# Nanobody replacements against a PqqD family protein

Our target was a PqqD family protein from the Bacteroidota/Chlorobiota group: MMMRQFEVPGYAAVSDTGFVFLGNTGETFNMNELAKEIYEQFKLHKNTDDIFNYVLENYEVDRQTFERDFDDFINRLLSFGLVKEL

Our starting nanobody, numbered sequentially along its chain, was: QVQLVESGGGSVQAGGSLRLSCAASGQTFRIRDMGWFRQAPGKEREGVAALSAFAFFIYYADSVKGRFTVSLDNAKNTVYLQMNSLKPEDTALYYCAASLDPTWDLLRASSYDYWGQGTQVTVSA

In silico complex, binder last:
């Protein structure tokens, strides 16, 4: 019942190596490969359930640990202005 | 409880490299963030580099960007700091820190719950 969706703001520039620059503030961020893949799925407006299942299907992660860390990641993305909730 | 042990410090000439290690033990599954801090004599402790859970986010102080690299080996519960192109101003006691809660500013020392004893890095001109 909680199918949350997010978008990446147009002023965010993402490199192939996971470097992210926010053009509105000049802030910079470094994401690992998994974080970059998740971030790119937000650019495609995938909901959090679809992204969560994508990671479980394609990566060897413990479901419980990843659920916690994914929630933390989303909250950080929101607070940094790297995504906006739709 | 979490324990952190740093290693890999030493003396090098300017331009040299060192790799620091921080081994975590105890209830390591509870760790959310880890970071490297440094303190030179007479100065405040400052954040150097940090990473969030799964290393999703990686942060560097402006003074070390492009020269230092932080990385995580989850299998060994160990965080590394590769320090290249070292300068005399990098001379300091380097500390590893861990937080059990996600933090908004990973380079802020007050966000961290557990600290190692530190390892000395000395860079001569």
């Amino acid at each position: 019942m909680m199918m949350r969706q997010f978008e990446v703001p147009g002023y965010a520039a993402v490199s192939d190596t996971g470097f992210v620059f926010l053009g509105n503030t000049g802030e910079t961020f470094n994401m690992n490969e998994l974080a970059k893949e998740i971030y790119e799925q937000f650019k495609l407006h995938k909901n959090t359930d679809d992204i969560f299942n994508y990671v479980l299907e394609n990566y060897e992660v413990d479901r419980q640990t990843f659920e916690r860390d994914f929630d933390d990641f989303i909250n950080r993305l929101l607070s940094f202005g790297l995504v906006k909730e739709l | 409880q979490v324990q952190l042990v740093e290693s890999g410090g030493g003396s090098v000439q300017a331009g040299g490299s060192l790799r620091l290690s921080c081994a975590a033990s105890g209830q390591t599954f509870r760790i959310r963030d880890m970071g490297w801090f440094r303190q030179a004599p007479g100065k405040e402790r400052e954040g150097v580099a940090a990473l969030s859970a799964f290393a999703f986010f990686i942060y560097y102080a402006d003074s070390v960007k492009g020269r230092f690299t932080v990385s995580l080996d989850n299998a060994k519960n160990t965080v590394y700091l590769q320090m290249n192109s070292l300068k005399p101003e990098d001379t300091a006691l380097y500390y590893c820190a861990a937080s059990l809660d996600p933090t908004w500013d990973l380079l802020r020392a007050s966000s961290y719950d557990y600290w190692g004893q530190g390892t000395q890095v000395t860079v001569s001109a």

Every structure and verdict here came from computation, with no affinity ever measured.

## Phenylalanine 29 to aspartate, phenylalanine 56 to serine, phenylalanine 57 to methionine

Under these replacements, predicted affinity moved downward. In the binder's CDR2, Phe56 had rested against target Leu34, Ile38, Phe66 and Phe73, and Phe57 against target Phe29, Met31 and Phe80, among others. In CDR1, the binder's own Phe29 had made a backbone hydrogen bond to target Arg68. The candidate could not be placed reliably. Lost hydrophobic contact was a plausible cause, though no single replacement could be blamed.

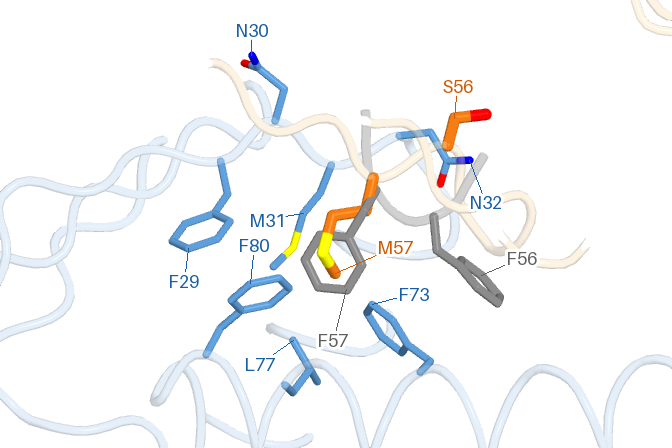
Binder phenylalanine 57 to methionine and phenylalanine 56 to serine, with old side chains gray, new ones orange, and target residues including Met31, Phe73 and Phe80 blue. Throughout, dashed lines are the polar contacts of just the one model drawn; the discussion ignores those that don't recur across predictions.

## Arginine 30 to serine

This variant, built from the starting design, was predicted to be the stronger binder and became the baseline. Arg30, in CDR1, had held no lasting contact, while serine just grazed target Arg68. Removing a positive charge near that arginine may have eased repulsion.

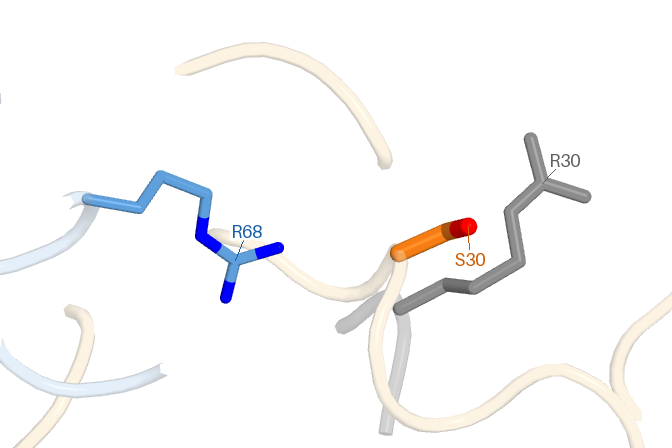
Arginine 30 to serine, with target Arg68.

## Tryptophan 104 to leucine

Judged against the baseline, leucine conferred essentially no change in predicted binding. The CDR3 tryptophan had only brushed target Phe80, whereas leucine settled against both Ser79 and Phe80. That closer fit brought no evident benefit, so we kept tryptophan.

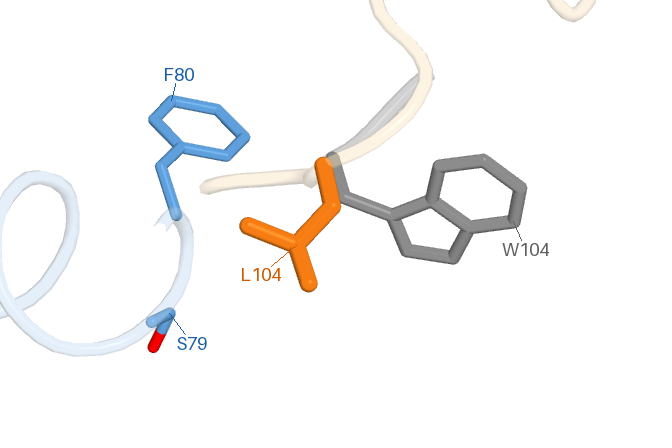
Tryptophan 104 to leucine, with target Ser79 and Phe80.

## Phenylalanine 29 to glutamine

Carrying glutamine here, the binder was expected to attach less firmly. Binder Phe29 had hydrogen-bonded to target Arg68 through the backbone, which glutamine could also do in principle, yet no dependable arrangement emerged. Perhaps the phenyl ring helped position CDR1.

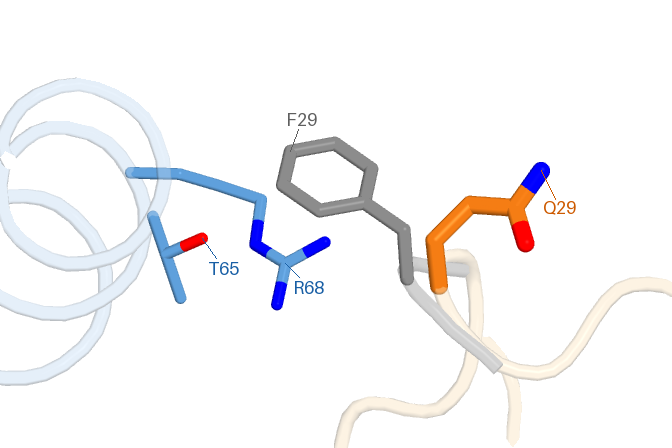
Phenylalanine 29 to glutamine, with target Thr65 and Arg68.

## Serine 30 to lysine, phenylalanine 56 to alanine, phenylalanine 57 to tyrosine

Relative to the baseline, this combination seemed to strongly disfavor the modelled complex, and its geometry became uncertain. Lysine returned positive charge near target Arg68, alanine removed the ring lying against target Leu34 and Phe66, and tyrosine added a hydroxyl where Phe57 had met a largely oily surface. Any of these could have contributed.

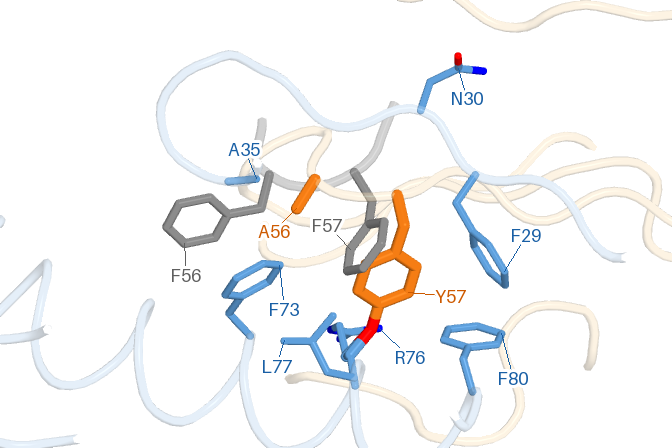
Phenylalanine 57 to tyrosine and phenylalanine 56 to alanine, with target residues including Phe29, Ala35, Phe73 and Phe80.

## Serine 30 to asparagine

Our call for asparagine was that predicted binding stayed flat. Like serine, it only skimmed target Arg68, although binder Ser52 now leaned on target Arg76 and binder Trp104 on target Phe80. Either small, neutral side chain apparently served, and serine stayed.

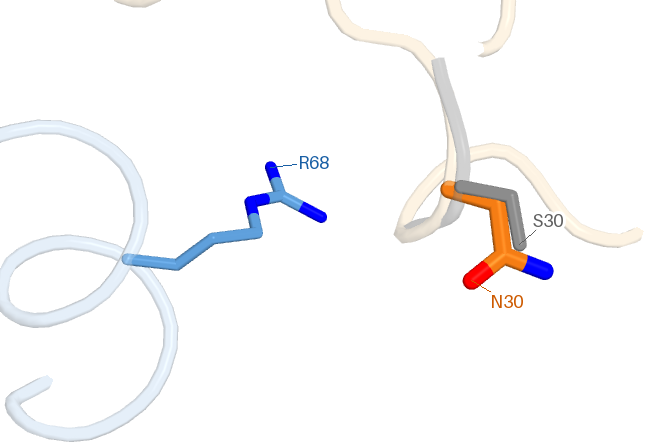
Serine 30 to asparagine, with target Arg68.

## Phenylalanine 56 to tyrosine

With tyrosine at this position, computed affinity fell. Phe56 had nestled among target Leu34, Ala35, Ile38, Phe66, Asp69 and Phe73, its backbone bonded to that of target Asn32. One added hydroxyl left the binder without a convincing placement, suggesting that this mostly nonpolar pocket lacked room or a partner for it.

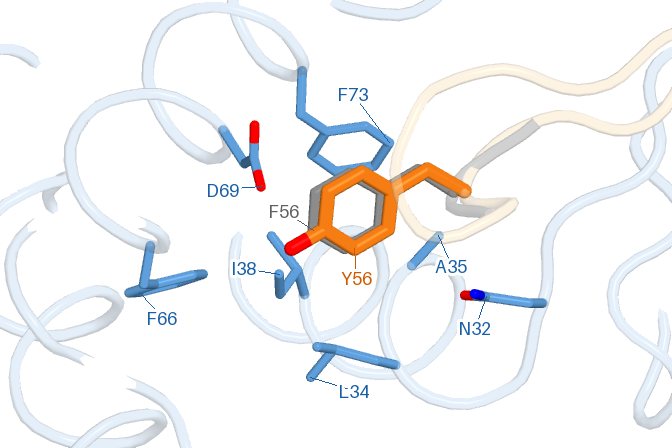
Phenylalanine 56 to tyrosine, with target residues including Leu34, Ile38, Phe66 and Phe73.

## Phenylalanine 56 to isoleucine

The isoleucine variant, also built from the baseline, was predicted to be much the weaker binder. Again, no reliable complex emerged. Isoleucine is hydrophobic, but shorter and branched near the backbone, so the pocket probably needed the reach and flat shape of a phenyl ring as well.

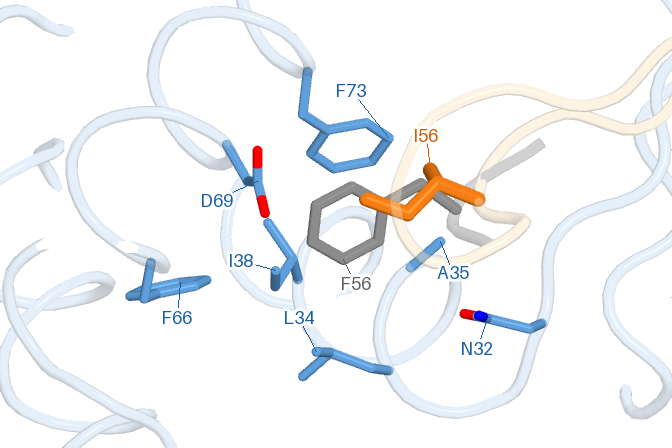
Phenylalanine 56 to isoleucine, with target residues including Leu34, Ile38, Phe66 and Phe73.

## Phenylalanine 54 to methionine

Against the baseline, methionine conferred improved predicted binding, and we carried it forward. This CDR2 position kept its backbone hydrogen bond to target Asn32 and its contact with Phe66 and Asp69, but let go of Val61 and Thr65.

Elsewhere, binder Ser52 gained contact with target Arg76, while binder Arg32, Ala53 and Thr103 lost their links to target Asp72, Asp69 and Arg76, respectively. A flexible side chain may have fitted more comfortably, but the contacts did not explain the gain.

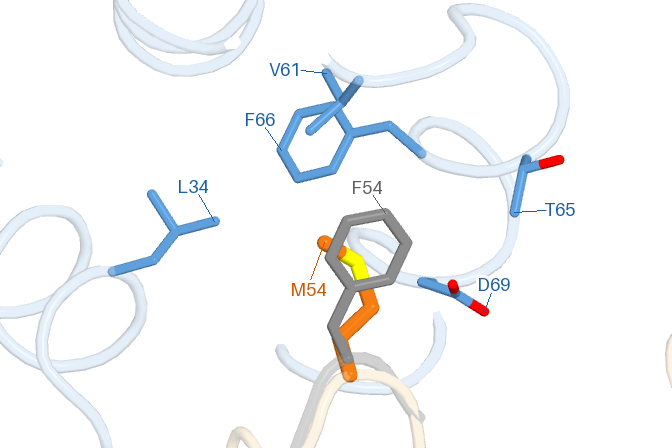
Phenylalanine 54 to methionine, with target Leu34, Val61, Thr65, Phe66 and Asp69.

## Methionine 54 to lysine

With lysine here, the binder was expected to hold on far less firmly. Methionine had lain against target Phe66 and Asp69. Lysine might have paired with that aspartate, but the complex could not be modelled with confidence. Since phenylalanine and methionine had both been accommodated, burying a charge was the likely problem.

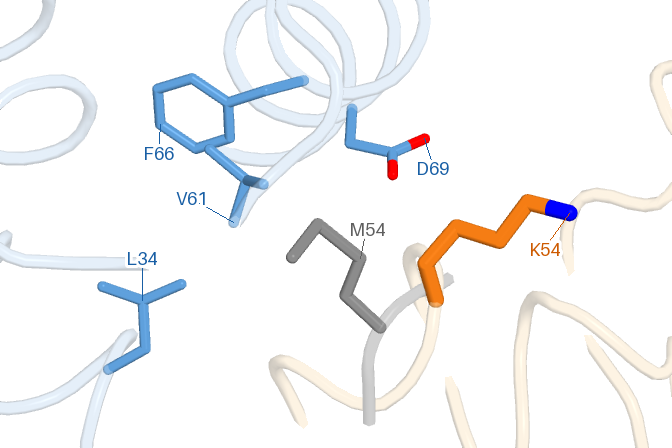
Methionine 54 to lysine, with target Leu34, Val61, Phe66 and Asp69.

## Phenylalanine 29 to tryptophan, arginine 32 to glycine, serine 52 to glutamine

Compared with the baseline, these replacements seemed to work heavily against predicted complex formation. Binder Phe29 and Arg32 had both engaged target Arg68, the latter despite their like charges, and binder Ser52 had touched target Arg76. With no trustworthy structure, we could not separate the added bulk at 29 and 52 from the missing side chain at 32.

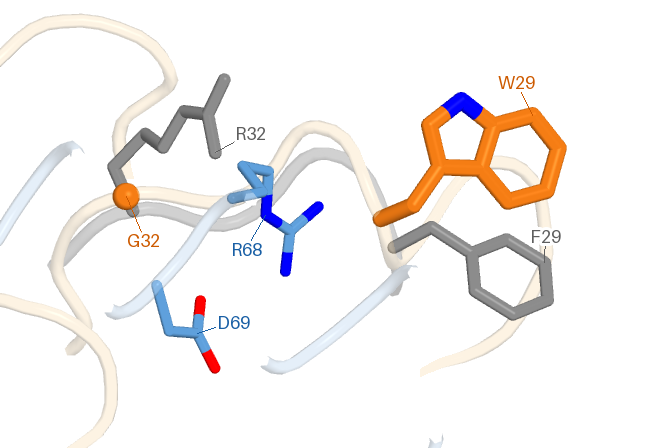
Phenylalanine 29 to tryptophan and arginine 32 to glycine, with target Arg68 and Asp69.

## Tryptophan 104 to leucine, alongside Met54

Our call this time was that predicted binding went up, and leucine joined the baseline. Tryptophan had rested on target Ser79, while leucine reached Phe80 too. The links lost with Met54 also returned: binder Arg32's salt bridge to target Asp72, Ala53's contact with target Asp69, and Thr103's backbone hydrogen bond to target Arg76. That recovery may explain why a previously neutral replacement now helped.

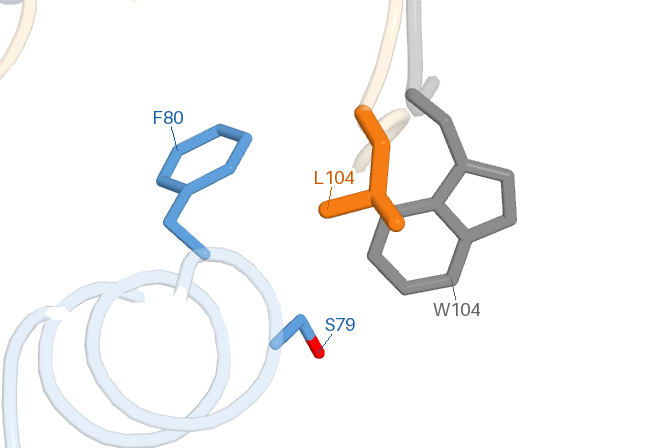
Tryptophan 104 to leucine, with target Ser79 and Phe80.

## Serine 52 to threonine, threonine 103 to serine, alanine 109 to valine

Under these replacements, predicted affinity moved upward, and we kept all three. Thr52 in CDR2 still leaned on target Arg76, Ser103 in CDR3 preserved the backbone hydrogen bond to it, and position 109 still had no regular target partner. These unchanged contacts revealed neither the reason nor the replacement responsible.

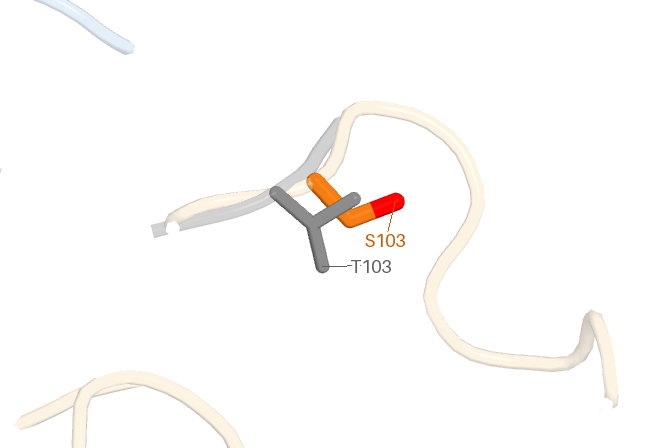
Threonine 103 to serine, with no target residue near enough to draw.

## Leucine 104 to histidine

The histidine variant was predicted to be neither stronger nor weaker than its baseline. It kept leucine's contact with target Phe80 but lost Ser79, while binder Arg32 gained a backbone hydrogen bond to target Arg76. The position apparently tolerated some polarity, and leucine remained.

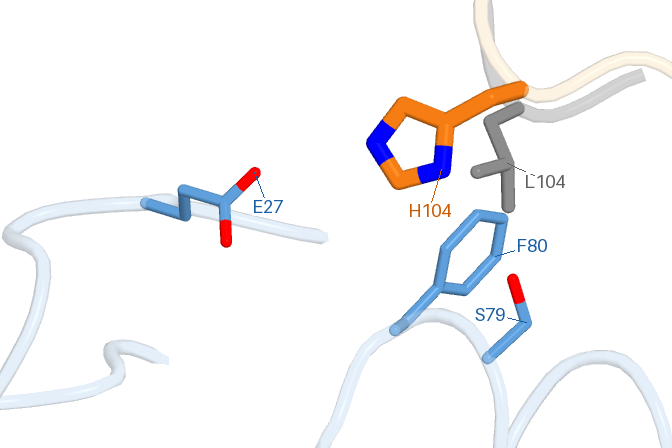
Leucine 104 to histidine, with target Glu27, Ser79 and Phe80.

## Serine 99 to glycine, aspartate 105 to arginine

Judged against the baseline, this pair conferred better predicted binding and was carried forward. Neither CDR3 position touched the target consistently, before or after. Altered loop shape or longer-range charge effects were possible explanations, but neither replacement could claim the credit alone.

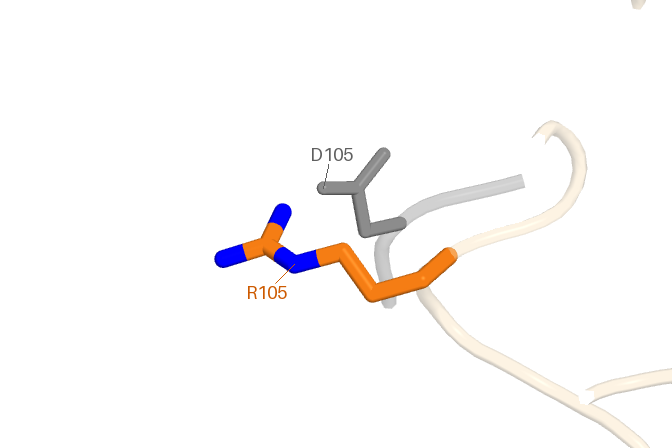
Aspartate 105 to arginine, with no target residue near enough to draw.

## Arginine 105 to glycine

Carrying glycine at 105, the binder was expected to attach less firmly. Neither residue had a stable target contact, so the effect was presumably indirect, perhaps through a looser loop. This favored arginine over glycine, without establishing that arginine had beaten aspartate.

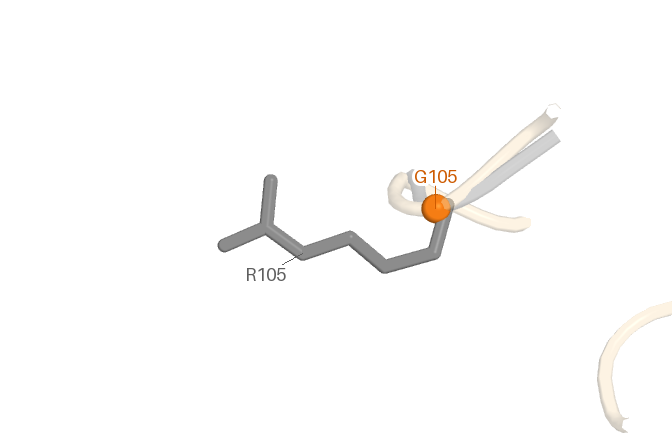
Arginine 105 to glycine, with no target residue near enough to draw.

## Serine 30 to arginine, isoleucine 58 to valine

Relative to the baseline, this pair seemed to sharply disfavor the predicted complex. Valine, in CDR2, preserved isoleucine's backbone pairing and contact with target Asn30. Arginine lost serine's light touch on target Arg68, and binder Arg32's salt bridge to target Asp72 disappeared. The earlier comparison at position 30 made arginine the likelier cause, though valine could not be cleared.

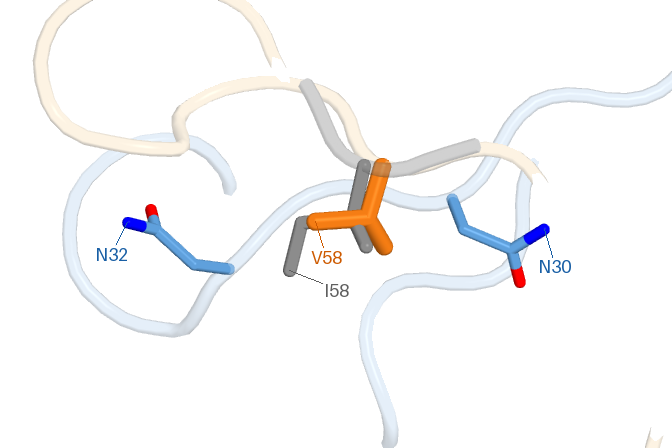
Isoleucine 58 to valine, with target Asn30 and Asn32.

## The design we ended with

The best candidate overall was the one that introduced Gly99 and Arg105, on top of Ser30, Thr52, Met54, Ser103, Leu104 and Val109. It was predicted to bind far better than the start, with a confidently modelled interface.

Its sequence was: QVQLVESGGGSVQAGGSLRLSCAASGQTFSIRDMGWFRQAPGKEREGVAALTAMAFFIYYADSVKGRFTVSLDNAKNTVYLQMNSLKPEDTALYYCAAGLDPSLRLLRVSSYDYWGQGTQVTVSA

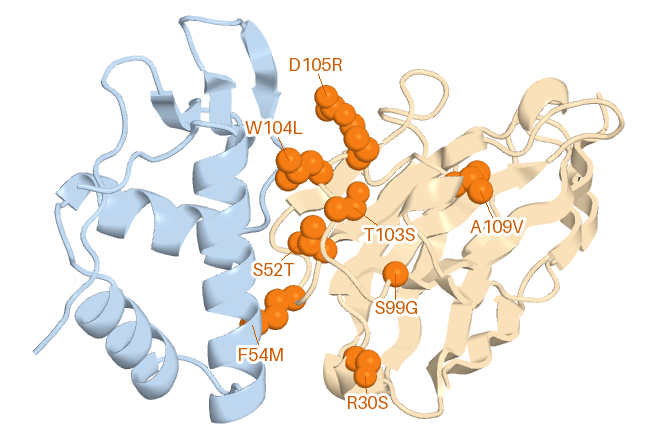
The final complex, with the target pale blue, the binder pale orange, and side chains differing from the start as orange spheres.

## What this target wanted

The predictions favored an interface centered on CDR2. Binder Phe56 filled the pocket around target Leu34, Ile38, Phe66 and Phe73, while Phe57, never replaced alone, covered target Phe29, Met31 and Phe80. Position 54 suited a flexible, nonpolar methionine, and the binder's backbone bonded to target Asn30 and Asn32.

Around that core, they favored phenylalanine at binder position 29 and a small, neutral residue at 30, near target Arg68. Binder Arg32 and Asp33 supplied opposite charges for target Asp72 and Arg76. Leucine or histidine at 104 suited target Phe80, and arginine at 105 outperformed glycine.

The choices to avoid, on these predictions, were a hydroxyl or a lost ring at 56, lysine at 54, glutamine at 29, and arginine at 30.